Mutating a minibinder against a phosphatidylethanolamine-binding protein

Our target is a phosphatidylethanolamine-binding protein from Mucoromycota, possibly a single domain of it, with this sequence: MPLVTSDQAIESALRSDGIIPDIIDSIHQTTLLDVSFGDGKDVTLGNTLAVSETQHTPRVTFMSENPSDKYTLIMTDPDAPSRNEPRMREYRHWIVTNLSGSSPTEFAPSNLSQGTELTSYMGPAPPRGTGPHRYVFLLYKQSHGTNVDTLQQSLSSDRPGFRAKQFSSHGQLELVGANYFFAENK

The minibinder we start from is: SEEIQREIAQVRAQNADLYKQIFDTMAQLSNPGLGEEEEERLMDRLRSLMRQFSERRRELVRKEEEAQ

Modelled complex:
Amino acid sequence: MPLVTSDQAIESALRSDGIIPDIIDSIHQTTLLDVSFGDGKDVTLGNTLAVSETQHTPRVTFMSENPSDKYTLIMTDPDAPSRNEPRMREYRHWIVTNLSGSSPTEFAPSNLSQGTELTSYMGPAPPRGTGPHRYVFLLYKQSHGTNVDTLQQSLSSDRPGFRAKQFSSHGQLELVGANYFFAENK
Amino acid sequence: SEEIQREIAQVRAQNADLYKQIFDTMAQLSNPGLGEEEEERLMDRLRSLMRQFSERRRELVRKEEEAQ
């Protein structure tokens, strides 16, 4: 008997690739997080993309039921410097706050320039010979009263040692979507 | 033009259909009685639909820019 208390369709992929529990404990997915670096370079729950193809900000699309809702997008790598010895877990690659989603009838990409960038985009830079790294996108719905200054104050000056779970808990952010890809520097 | 607007509406309809299929597939994946083979098949379908959705998203952007 299915007791559907949350929409957990992608949780199987996240567990299979260890994103649960390495980065997050669970997800109540309410929207699809569409991420694309261009034609033939779409993020599709654990595919491999080339480091050279992912050095610019991707196009991000997600649907939002309430047009007044705001969202925070995080890109993080738990495998710094390698998955076997992740001494610097997590390496934050991108954080943008105050993003809006599309109405469900328009499917418009989010206007990233209208958001507030707390950590500028840094494309994958896995050290040579460290194997594949997971590059994970997490989409959070902001609560009423989420404050950009408070979120920014919780970040260290450097990118290593980030913990998405602690950041989101501090900001009272609700995880609503996820996506990820692998990249490797052989 | 009227032709570009018709094309935009058509791509939006394709996106809406793909979005529905994605969520239908996700609902099927939420079934706790799912076997491993069926789960794998549904995940493959989900990934394929996600690629198609991304492609239609890019097409929609191109047509909307053309209409400007």

All the structures and binding effects here come from calculation, and it would take experiments to confirm them.

We begin by changing the binder from P to I at position 32, and the prediction is essentially unchanged. This residue sits in the loop between the binder's two helices, where neither proline nor isoleucine keeps in contact with the target. The starting design remains our reference, meaning the best design so far, on which each new variant is built.

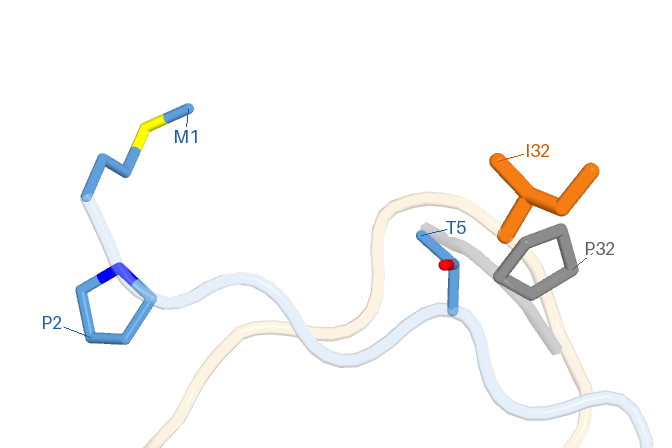
P to I at binder position 32, with the old side chain in gray, the new one in orange, and target residues M1, P2 and T5 in blue. Only one of the repeated predictions is pictured each time, with dashes for its possible hydrogen bonds; the text goes by what most predictions agree on, which may be fewer bonds.

Next comes S to T at position 30, in the first helix, and the calculation has no real preference. Serine only grazes target D7, Q8 and A9, while threonine, with its extra methyl group, rests against Q8. Elsewhere, binder R47 loses its hold on target T44, so the effects may cancel. We keep serine.

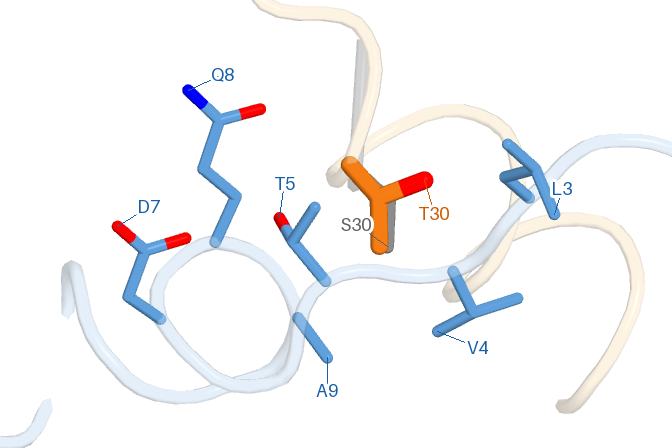
S to T at binder position 30, shown with target residues including D7, Q8 and A9.

Changing N to L at position 15 gives a predicted gain. Both side chains lie against target F107 from the first helix, but leucine offers the aromatic ring a hydrocarbon surface in place of a polar amide, which is probably a better match. Binder R12 also picks up a hydrogen bond to the backbone of target E106. This variant becomes the reference.

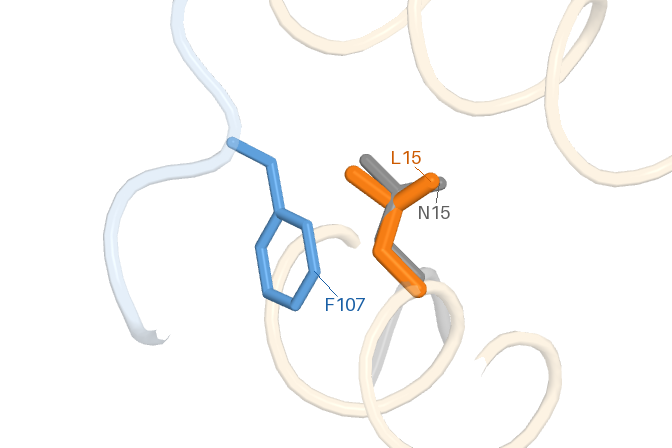
N to L at binder position 15, beside target F107.

Now take Y to F at position 19 together with L to F at position 60. The calculation strongly disfavors the pair. In the reference, binder Y19, on the first helix, hydrogen bonds to target T31 and lies against L32, M63 and F107. Phenylalanine lacks the hydroxyl and retains only M63 and F107. On the second helix, position 60 is marginal either way: leucine brushes target E106 and F107, phenylalanine just E106. Binder R12 also loses its bond to target E106, and binder R57 its contact with target P109. The missing hydroxyl is a plausible cause, but we cannot separate the mutations, and neither is kept.

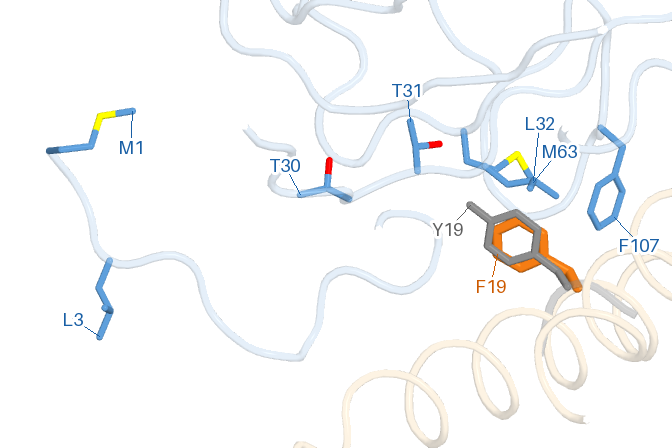
Y to F at binder position 19, among target residues including T31, L32, M63 and F107.

The next variant combines F to W at position 23 with R to Q at position 47, and it comes out about level with the reference. On the first helix, the larger ring stays against target T30 and T31 and trades V4 for Q29. On the second, glutamine reproduces arginine's hydrogen bonds to the backbone of target T44 and L45, as its amide can also be a donor. Both replacements seem to do much the same job as the originals, and the reference stands.

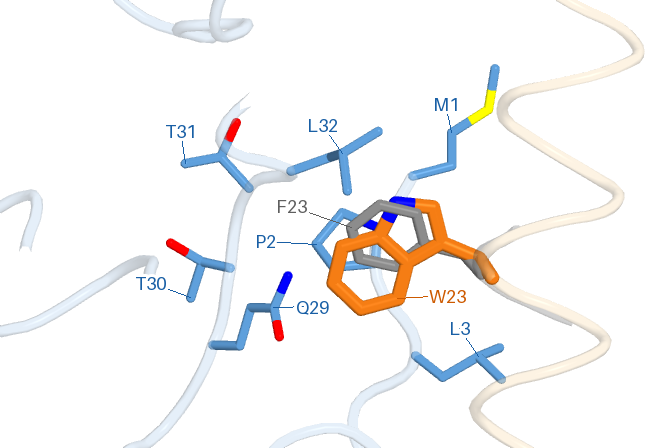
F to W at binder position 23, with target residues including Q29, T30 and T31.

We then pair M to F at position 43 with R to M at position 57, both on the second helix, and this variant is favored by the calculation. Methionine 43 only skims target S12, A13 and L45, whereas phenylalanine settles against S12 and A13. At 57, methionine gives up arginine's hydrogen bond to target T61 but still lies against T61, F107 and P109, so it may suit this largely nonpolar patch by covering it without a charge.

Nearby, binder L60 now meets target F107, and the backbone of binder S54 hydrogen bonds to target R59, although that arginine is also close to the like charge of binder R58. We cannot say which mutation earns the gain. Both go into the new reference, alongside L15.

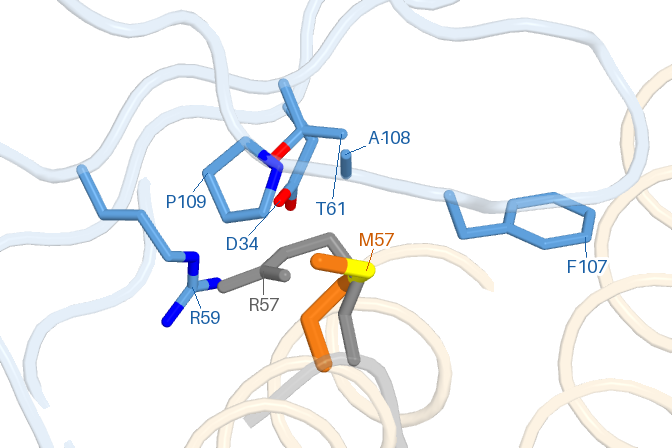
R to M at binder position 57, with target residues including T61, F107 and P109.

With F to M at position 23 and G to D at position 33, we see no appreciable predicted change. The phenylalanine rests on target T31, while methionine makes only a glancing contact with T30. Position 33, in the loop, has no lasting partner before or after. The ring at 23 appears dispensable here, but we adopt neither mutation.

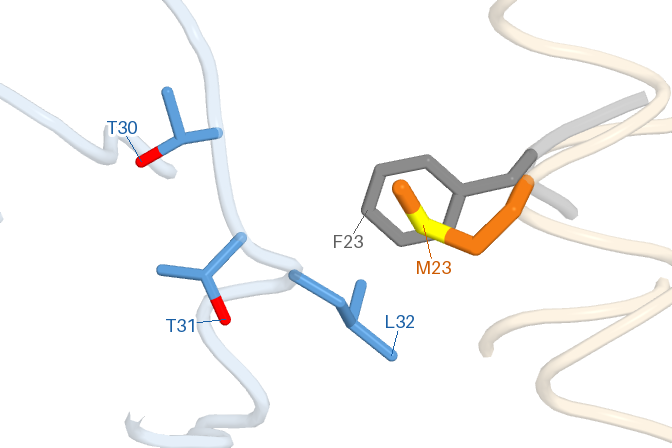
F to M at binder position 23, near target T30, T31 and L32.

Back at position 15, L to K brings a large predicted loss. Lysine still reaches target F107, and binder Y19 even gains a hydrogen bond to the backbone of target L32, so the contacts alone don't explain it. Recall, though, that leucine is also preferred over asparagine. A reasonable inference is that this spot beside F107 suits a nonpolar side chain and penalizes a partly buried charge. Leucine stays.

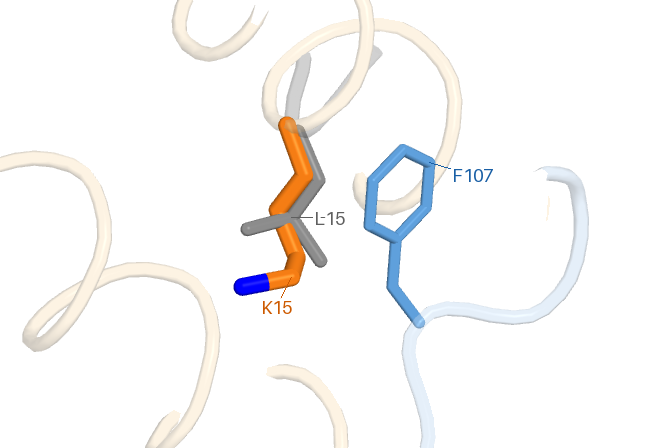
L to K at binder position 15, next to target F107.

Shortening E to D at position 55 is neutral in the calculation. The glutamate, on the second helix, has no consistent contact with the target. Aspartate puts its negative charge near target D39, but any repulsion seems too small to matter. We continue with glutamate.

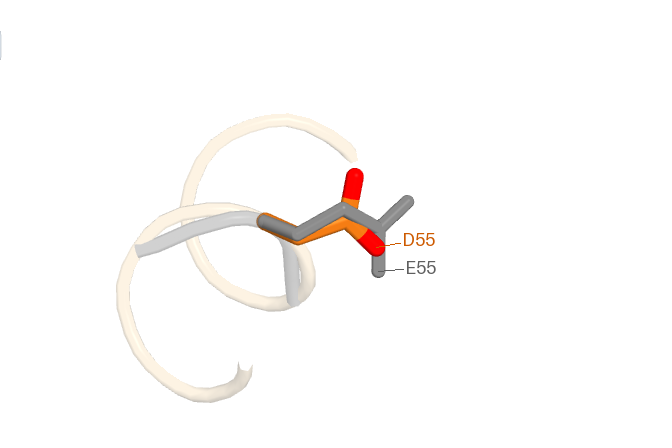
E to D at binder position 55, with no target residue near enough to show.

What about G to D at position 33 combined with E to Q at position 55? The prediction again hardly moves. The loop residue stays out of the interface, and the uncharged glutamine just brushes target D42. Removing a negative charge near this acidic part of the target brings no evident benefit in this pairing, so the reference is unchanged.

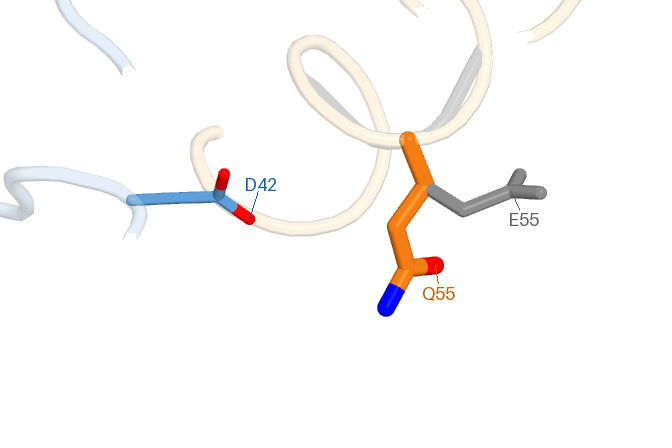
E to Q at binder position 55, with target D42.

The mutation S to V at position 54 is strongly disfavored by the calculation. In the reference, this second-helix serine hydrogen bonds to target D34, sits against D42 and bonds through its backbone to R59. The valine variant cannot be placed on the target with any confidence, so we have no new contacts to read. Presumably a branched side chain with no hydroxyl fits poorly between those aspartates. We keep serine.

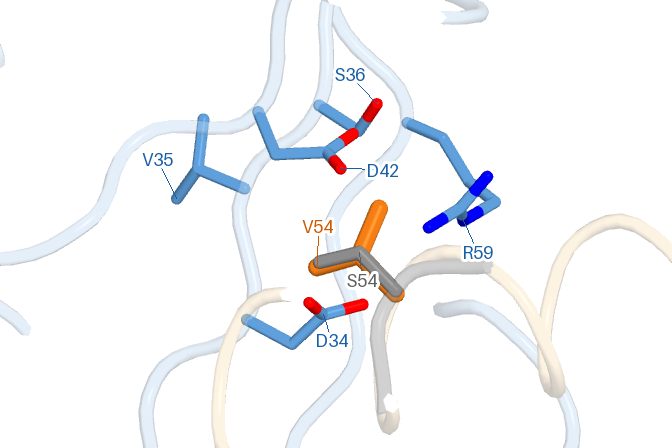
S to V at binder position 54, with the variant overlaid on the reference pose, among target D34, V35, S36, D42 and R59.

On the first helix, we now try R to F at position 12 with L to F at position 15, and the result is a large predicted loss. Binder F12 spreads over target T105, E106 and F107, but cannot make arginine's hydrogen bond to the E106 backbone. Binder F15 meets target F107, as leucine does. Meanwhile, binder A16 comes away from target F107, and binder F23 from target T31. Perhaps the bulky rings push the helix out of position, though we cannot blame either one alone. Both are dropped.

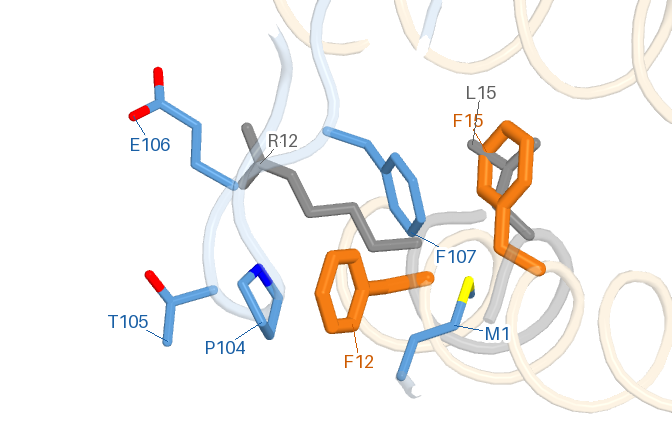
R to F at binder position 12 and L to F at position 15, with target residues including T105, E106 and F107.

Going from L to V at position 29 leaves the prediction about where it is. Near the end of the first helix, valine sits against target A9, which leucine scarcely reaches. Binder Y19 gains a hydrogen bond to the backbone of target L32, while binder L46 loses touch with target L45. It looks like an even trade, and leucine is retained.

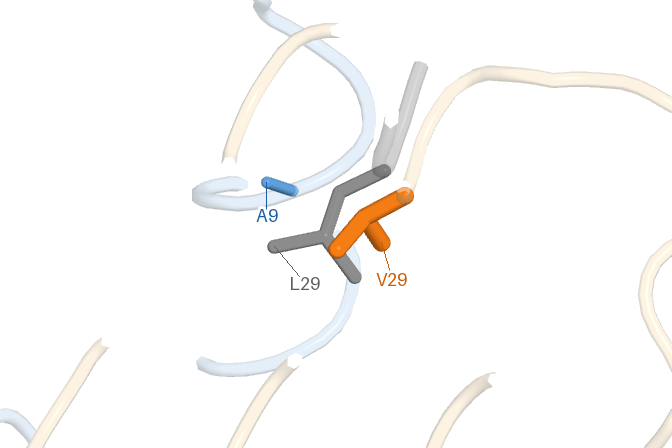
L to V at binder position 29, beside target A9.

The calculation is indifferent to A to M at position 67. This is the far end of the second helix, where neither residue engages the target, so the longer side chain apparently has nothing to act on. Alanine remains.

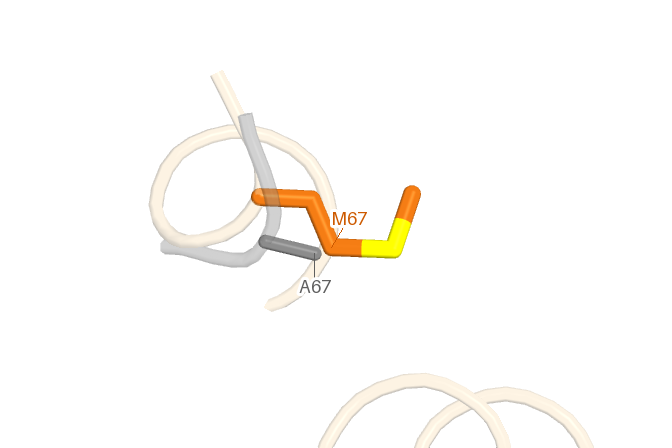
A to M at binder position 67, with no target residue within drawing range.

Taken alone, R to Q at position 47 gives neither a clear predicted gain nor a loss. Glutamine still lies against target T44 and hydrogen bonds to its backbone, but lacks arginine's bond to L45. Binder F43 also exchanges its contact with target S12 for one with L45. As in the earlier pairing, the positive charge at 47 seems unnecessary, and the reference holds.

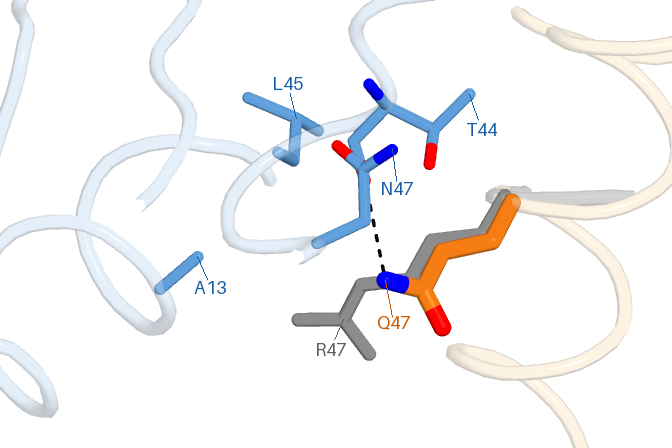
R to Q at binder position 47, with target A13, T44, L45 and N47.

The best design overall therefore carries N to L at position 15, M to F at position 43 and R to M at position 57. It shows a large predicted gain over the start, and its interface is modelled with confidence. Here is its sequence: SEEIQREIAQVRAQLADLYKQIFDTMAQLSNPGLGEEEEERLFDRLRSLMRQFSERMRELVRKEEEAQ

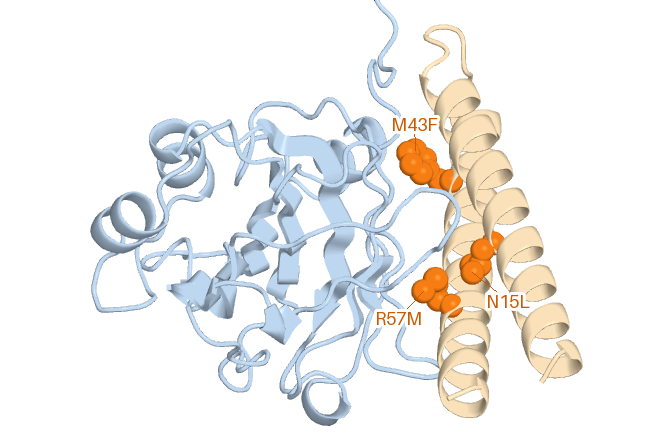
The whole final complex, with the target in pale blue, the binder in pale orange and the side chains that differ from the start as orange spheres.

So what does this target want from a binder? The predictions favor nonpolar cover around target F107, supplied by binder L15, A16, Y19, F53, M57 and L60. The cleanest evidence is at position 15, where leucine is preferred to both asparagine and lysine. Methionine at 57 is favored jointly with phenylalanine at 43, which lies against target S12 and A13. Binder I22, L46, M50 and F53 cover target L32 and L45, although no variant tests them.

Among the polar contacts, the predictions favor a small hydrogen-bonding serine at binder position 54, facing target D34. At binder position 47, either arginine or glutamine serves as a donor to the backbone of target T44. Binder R58 forms salt bridges with target D39 and D42, which suggests keeping a positive charge there, though this too is untested.

The calculation steers us away from lysine at 15, valine at 54, and paired phenylalanines at 12 and 15 or at 19 and 60, so the cautious choice is to retain binder R12 and Y19. The changes tried at binder positions 23, 29, 30, 32, 33, 55 and 67 make little predicted difference. What the predictions favor most is a well-fitted nonpolar surface around target F107, with the neighboring hydrogen bonds of binder S54 left intact.